The chemical problem at this site on an HPt domain-containing protein from unclassified Bacteroidota was its mixed character: leucines and valines lay among polar side chains and a cluster of carboxylates, and a partner had to accommodate them all. Every structure and binding effect described here was predicted by a model, and none is an experimental finding.

Target sequence: MEEIIKEIEGTRFDKAELLDKVDGDEEVLELLFDSMKSQLPEYLEDITNAAEAFKTGGVPDSVLLDKLRSAAHTIKGSSYNLCFHRMGNIAKAIEFTIKAMMTDIDNTGYRERLVILDRILNDEWKELLVIMK

Starting minibinder, 82 residues: SASRKSFSKAVKAAFKRKGLRAIRRELGERGEENPEELMEVLEDARAFLSRVAEEREAAGESLEDLSDEEIDALVDRFFEER

This is the structural model for those sequences.
């Protein structure tokens, strides 16, 4: 648990950094928020569905893991683009965990790690939805 | 770098306002609402305005006195060239 917390450490949202990227344009900032709120739910659901399956003894396969790696990669990229550094770090940790699962598919420790990270990811997303309101 | 000329804040704001409406409509119609693509379009728009500012300066044209019609034409040109 403490190792995970250190790995994902970061600011929740750096508004000044995002505003600087868009030349102070609040309308552009709102458009980016709308875009992320439209995009992320599908990818978050994919990861949560897998985590729930692993909780009940589901076994990953390479097709599922590649889909999840791609979803985590997308969440990571979108998060960093909007200066959501903690969300990006959580998604990065998920992406690395999935890559580790792809090379060591029988290691249930990675499945357990993904379950923990999925909960943290969804908790962070709830906080970001408040910020993007 | 040599002093690069750019459009005024008012012209840039009007261009962005008009262009953002078009971008939002187009992306929504395609079902392609993602931050990465939106950021790419915004970067392309910045590069486009820089090129047009150089063209206008070379032609002796104003970077601060664009009419609504001229700004509309720039928005149309931007999407045609993408």
């Amino acid at each position: 648990m403490e190792e995970i917390i250190k790995e994902i450490e970061g600011t929740r949202f750096d508004k000044a950094e995002l505003l600087d990227k868009v030349d102070g344009d609040e309308e552009v900032l709102e458009l980016l928020f709308d875009s992320m709120k439209s995009q992320l739910p599908e990818y978050l659901e994919d990861i949560t569905n897998a985590a729930e399956a692993f909780k009940t003894g589901g076994v990953p396969d390479s097709v599922l893991l590649d889909k999840l790696r791609s979803a985590a990669h997308t969440i990571k990229g979108s998060s960093y683009n909007l200066c959501f550094h903690r969300m990006g770090n959580i998604a990065k940790a998920i992406e690395f965990t999935i890559k580790a699962m792809m090379t060591d598919i029988d290691n249930t420790g990675y499945r357990e790690r993904l379950v923990i990270l999925d909960r943290i990811l969804n908790d962070e997303w709830k906080e970001l939805l408040v910020i993007m309101k | 770098s040599a002093s690069r000329k750019s459009f005024s804040k008012a012209v840039k704001a009007a261009f962005k306002r008009k262009g953002l409406r078009a971008i939002r409509r187009e992306l929504g119609e395609r079902g392609e609402e993602n931050p990465e693509e939106l950021m790419e379009v915004l970067e392309d728009a910045r590069a486009f305005l820089s090129r047009v500012a150089e063209e206008r300066e070379a032609a002796g044209e104003s970077l601060e006195d664009l009419s609504d019609e001229e700004i509309d034409a720039l928005v149309d040109r931007f999407f045609e060239e993408r």

Each design was built on the incumbent, the best so far, and compared with it. Substitutions always refer to the binder.

Design 1 introduced K12R+A13G in helix 1. The starting binder had no reliable placement on the target, so neither old residue had assignable contacts. The pair was predicted to be advantageous and became the incumbent. R12 lay against target D23 in a salt bridge, while G13 only grazed target D25 and V28. Guanidinium plausibly suited this acidic loop, though the two substitutions were not separated.

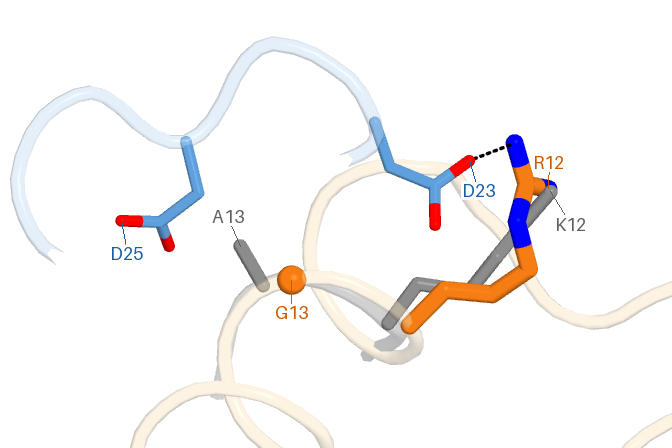
K12R+A13G near target D23 and D25, with the old binder superposed on the new pose, old side chains gray, new ones orange and target residues blue. Dashes in these pictures mark polar contacts in a single prediction; the text follows the consensus of the predictions, so the two can differ.

Design 2 tried P35S+M39G in helix 2. P35 had rested on target S35, M36, Q39 and S78, and M39 on target K21 and N81. The change was predicted to be severely damaging and was dropped. No credible complex remained, perhaps because both substitutions removed nonpolar surface and glycine also loosened the helix.

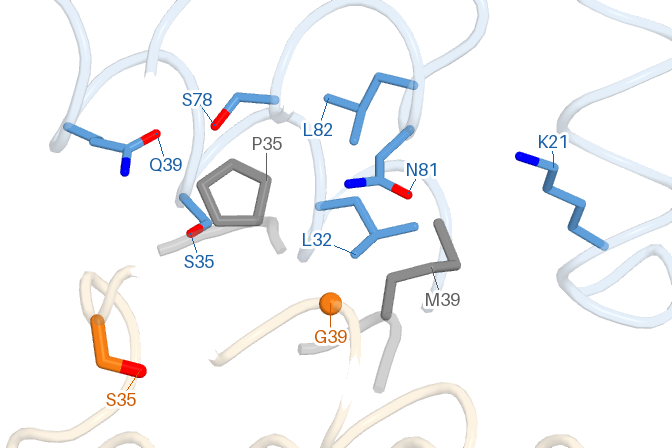
P35S+M39G superposed on the earlier pose, near target K21, S35, Q39, S78 and N81.

Design 3 carried E36L+L38Q, also in helix 2, where E36 had touched target G77 and L38 target L32. Affinity was expected to fall sharply, and the incumbent stayed. The binder could not be placed reliably. Putting an amide against leucine, or hydrocarbon beside polar groups, could have been responsible.

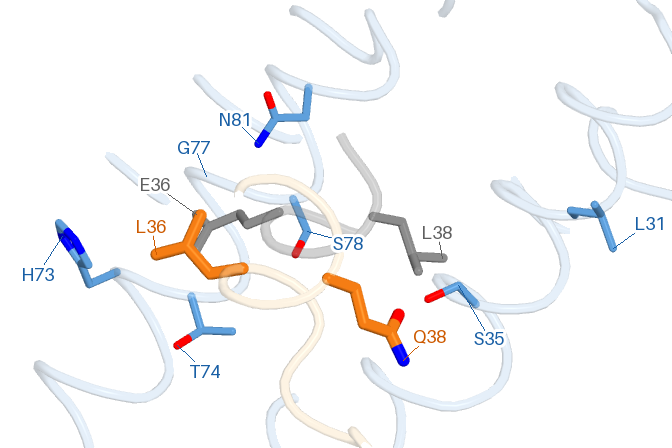
E36L+L38Q overlaid on the earlier pose, near target L31, G77, S78 and N81.

Design 4 combined R24K+E36D. R24 in helix 1 had formed a salt bridge with target D34, and E36 had lain against target G77. This pair was expected to enhance affinity greatly and became the incumbent. K24 now leaned on target L31, D36 hydrogen-bonded to target S78 and N81, and the unchanged loop residue E33 gained a hydrogen bond to target S35. Both charges were preserved, so side-chain reach and shape probably mattered, though neither substitution could be credited alone.

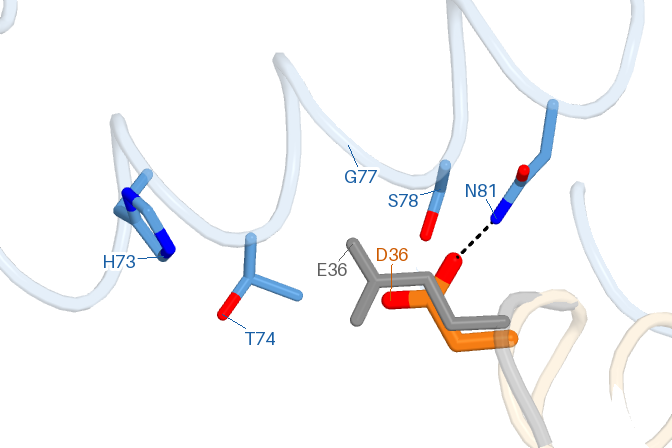
E36D beside target G77, S78 and N81.

Design 5 made R17L+K24R in helix 1. R17 had formed salt bridges with target D25 and E27, and K24 had touched target L31. The prediction was strongly damaging, and both were discarded. The binding mode became uncertain. An earlier incumbent had docked with R24, which made the lost charge at 17 the likelier cause.

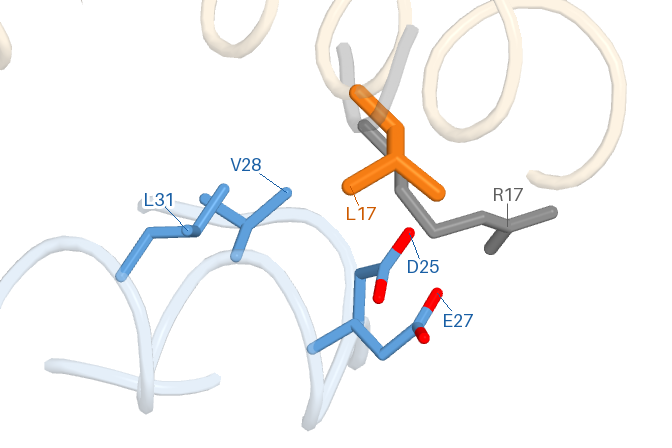
R17L beside target D25, E27, V28 and L31.

Design 6 brought L20K+L38A. L20 in helix 1 had nestled against target L31 and L32, and L38 against the same L32. A large reduction in affinity was expected, so the incumbent stood. No dependable pose emerged, consistent with adding charge to a hydrophobic patch while trimming its cover.

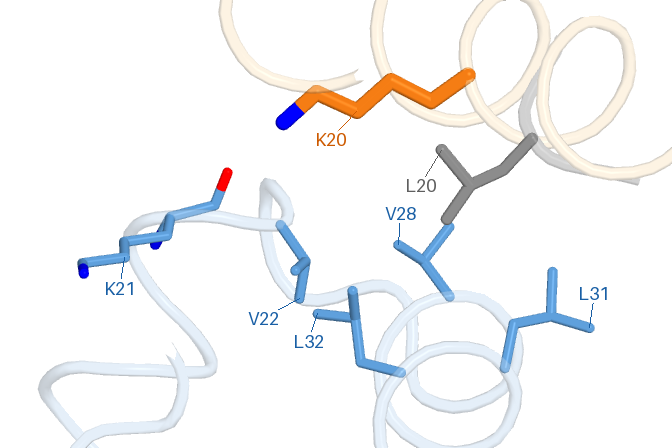
L20K superposed on the earlier pose, near target V28, L31 and L32.

Design 7 tested D36I+M39E. D36 had hydrogen-bonded to target S78 and N81, while M39 had contacted target K21, L32 and N81. The pair was predicted to be highly damaging and was set aside. Its placement was unresolved. Isoleucine could not supply the side-chain hydrogen bonds, and glutamate probably sat poorly beside leucine.

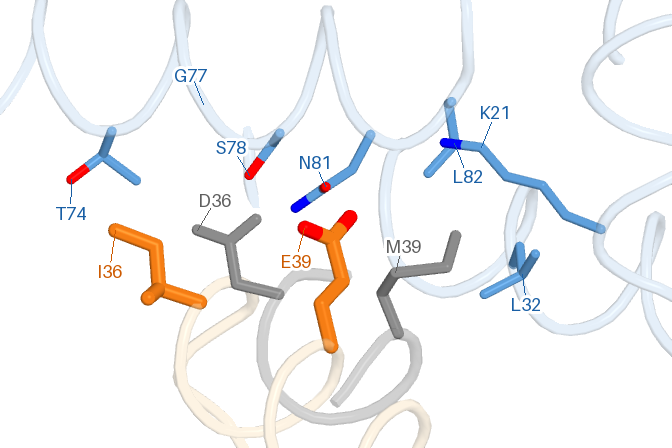
D36I+M39E overlaid on the earlier pose, near target K21, L32, S78 and N81.

Design 8 installed M39F+L42F in helix 2, replacing the methionine against target K21, L32 and N81 and a leucine against target V28 and L32. Predicted affinity dropped steeply, and neither was kept. The model found no convincing arrangement. Hydrophobicity alone seemed insufficient, with rigid rings possibly too bulky here.

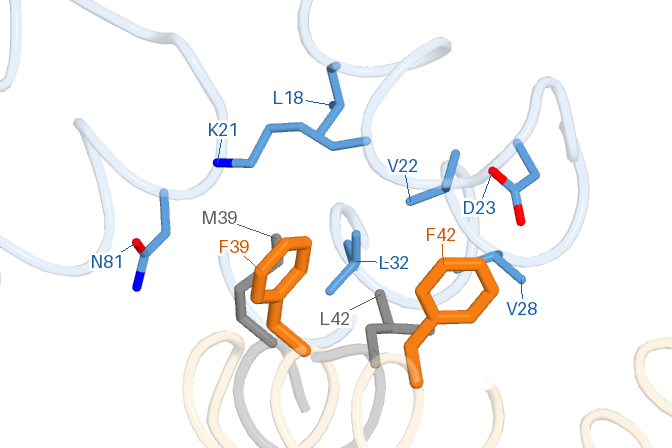
M39F+L42F near target K21, V28, L32 and N81.

Design 9 paired N34Y+M39Y. N34, in the binder's loop, had touched target Q39, and M39 had lain across target K21, L32 and N81. These tyrosines were predicted to be very damaging and were rejected. Docking again became unreliable. Crowding was plausible, although position 39 was never changed alone.

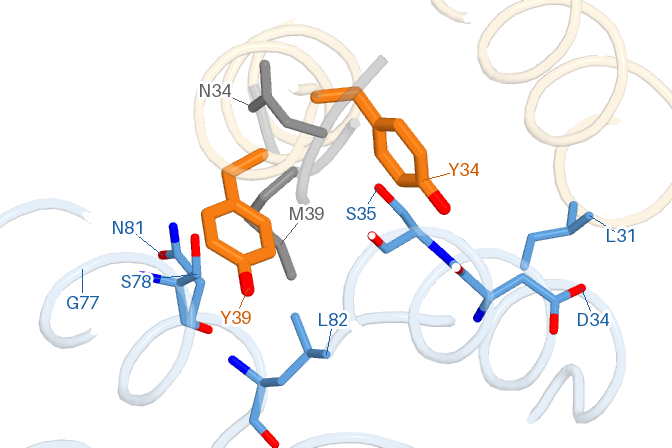
N34Y+M39Y superposed on the earlier pose, near target D34, S35, S78 and N81.

Design 10 applied K16R+R21S to helix 1. K16 had made a salt bridge with target D23 and a hydrogen bond to the backbone of target K21, while binder R21 had paired with target E27. The substitutions were expected to reduce affinity markedly and were not retained. No trustworthy pose survived. Serine removed a complementary charge, and arginine may not have reproduced the lysine's geometry.

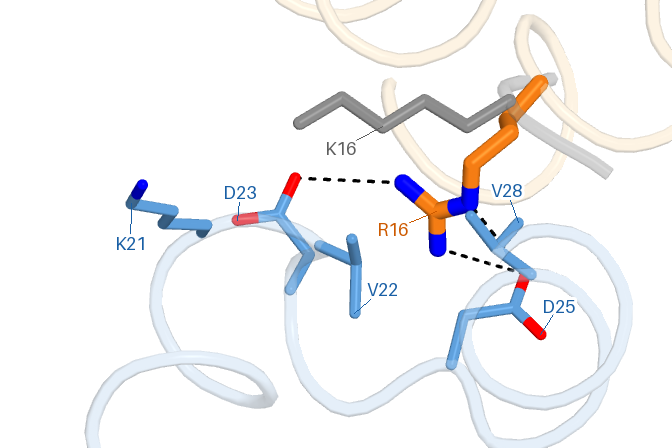
K16R beside target K21, D23 and D25.

Design 11 contained G13V+L38W. G13 had skimmed target D23, D25 and V28, and L38 had met target L32. The predicted effect was heavily damaging, leaving the incumbent in place. W38 reached target L31 and L32, V13 just brushed target D25, and P35 gained target L82. However, K9 lost its contact with target D23, K16 its hydrogen bond to the target backbone, and R17 its packing against target E27. The added bulk may have shifted helix 1.

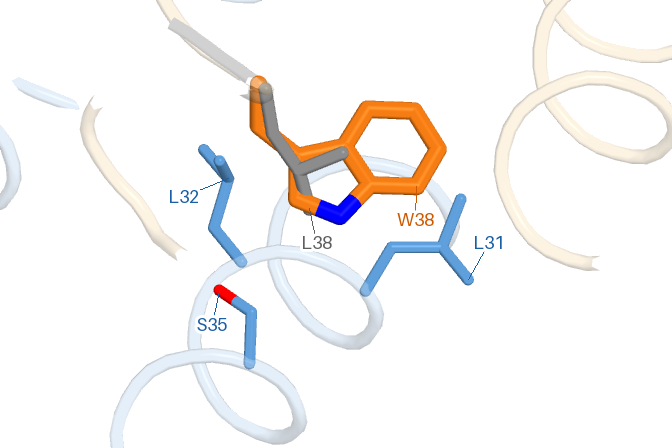
L38W beside target L31, L32 and S35.

Design 12 introduced L20I+E33K. L20 had covered target L31 and L32, and E33 had touched and hydrogen-bonded to target S35. Much lower affinity was expected, and the pair was dropped. The complex was poorly defined. Either the altered branching at 20 or the replacement of a hydrogen-bond acceptor at 33 could have contributed.

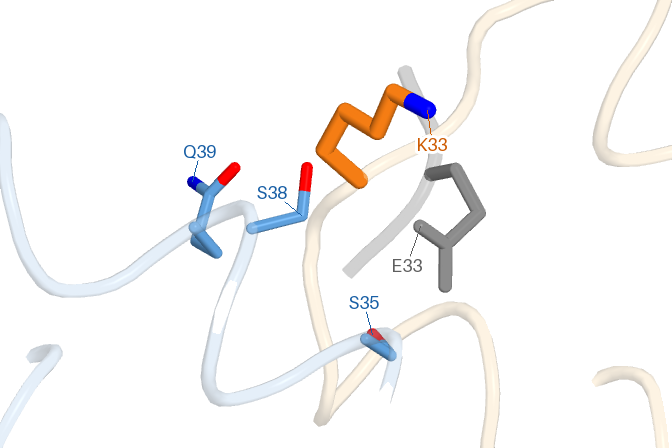
E33K near target S35, S38 and Q39.

Design 13 tried R17N+P35S. R17 had bridged target D25 and E27, and P35 had sat against target S35, M36, Q39 and S78. This too was predicted to be severely damaging and was discarded. No secure placement was found. As in earlier designs, neutralizing 17 or putting serine at 35 accompanied the loss, suggesting a need for charge at one or nonpolar bulk at the other.

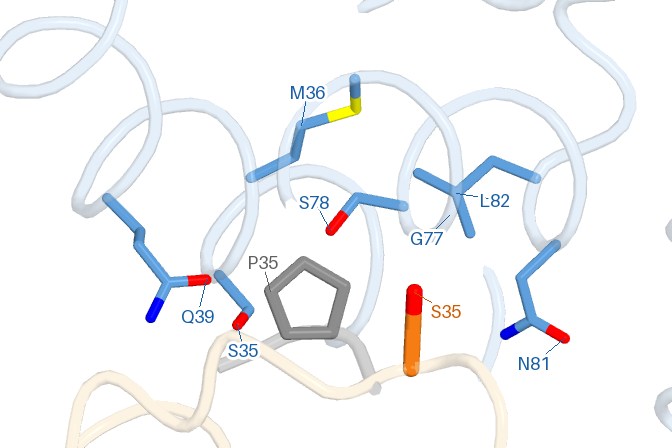
P35S near target S35, M36, Q39 and S78.

Design 14 used D36N+L38Q, altering the hydrogen-bond partner of target S78 and N81 and a leucine against target L32. The incumbent stayed, as affinity was expected to decline greatly. The pose was again indeterminate. L38Q had now appeared in both this design and design 3, casting suspicion on polarity at 38 and leaving asparagine's own effect unknown.

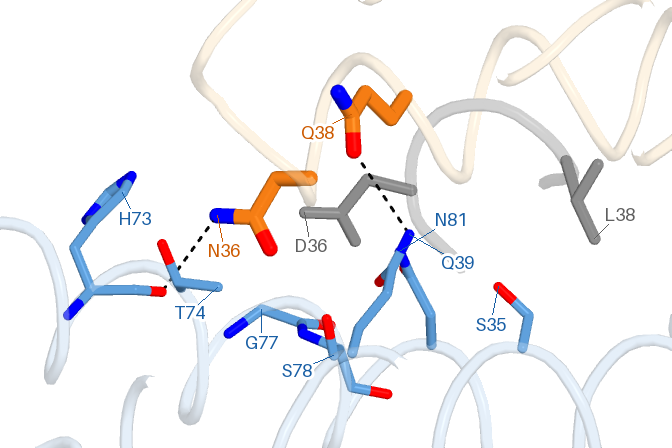
D36N+L38Q near target S35, G77, S78 and N81.

Design 15 made R12W+K16A. Both old residues had formed salt bridges with target D23, and K16 had also bonded to the backbone of target K21. The pair was predicted to be strongly damaging and was not kept. W12 still touched target D23 without pairing charges, and A16 only grazed target V28. Binder R46 took up bonds to target D23 and the K21 backbone, and P35 reached target L82, but K9 lost target D23, and E33 and D36 lost hydrogen bonds to target S35 and S78, respectively. The recruited arginine apparently could not compensate.

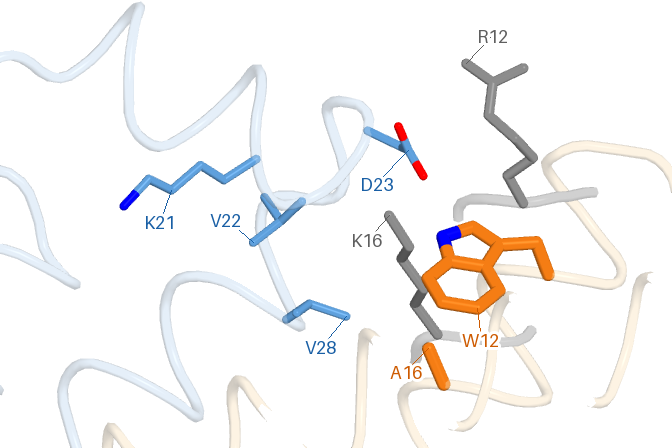
R12W+K16A near target K21, D23 and V28.

Design 16 combined E33D+P35V. E33 had hydrogen-bonded to target S35, and P35 had contacted target S35, M36, Q39 and S78. The change was predicted to be advantageous and became the incumbent. V35 lay against target S35, M36, S78 and L82, with a backbone hydrogen bond to target Q39. D33 kept the bond to target S35, despite approaching the like charge of target D34. K24 gained hydrogen bonds to target S35 and the L31 backbone, while D36 lost its earlier bond to target S78, though it bonded to that residue's backbone. Valine may have helped by staying nonpolar while offering the backbone NH that proline lacks, but it was not tested alone.

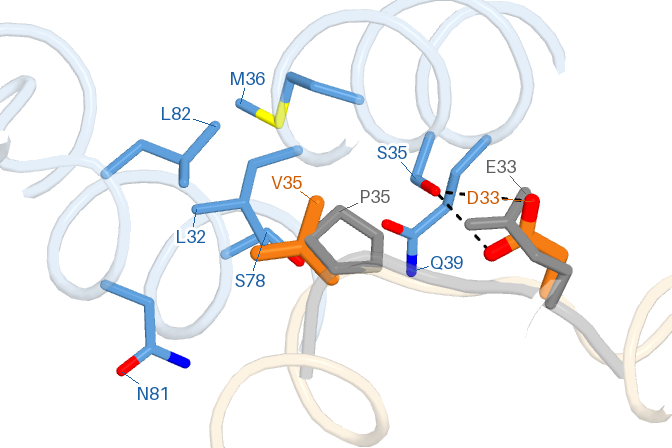
E33D+P35V near target S35, M36, Q39, S78 and L82.

Design 16 was the best overall, carrying K12R+A13G+R24K+E33D+P35V+E36D. It had a confidently modelled interface and was expected to enhance affinity greatly over the start.

Final sequence: SASRKSFSKAVRGAFKRKGLRAIKRELGERGEDNVDELMEVLEDARAFLSRVAEEREAAGESLEDLSDEEIDALVDRFFEER

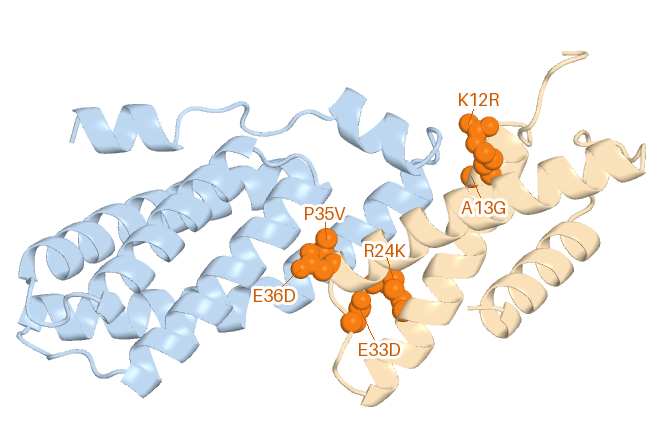
The whole final complex, with the target pale blue, the binder pale orange and side chains differing from the start as orange spheres.

The predictions favored positive charge along binder helix 1: R12 and K16 at target D23, with K9 alongside, R17 and R21 at the target's D25/E27 edge, and K24 at target D34. They favored aliphatic side chains at binder L20, L38, M39 and L42 over the patch formed by target V28, L31 and L32. Around the start of helix 2, they favored nonpolar V35 toward target M36 and L82, flanked by short acceptors, D33 at target S35 and D36 at target S78 and N81. Because substitutions came in pairs, these preferences remained inferences. The changes to avoid, on these predictions, were removing helix 1's positive charges, shrinking or polarizing the hydrophobic contacts, and crowding them with aromatic rings.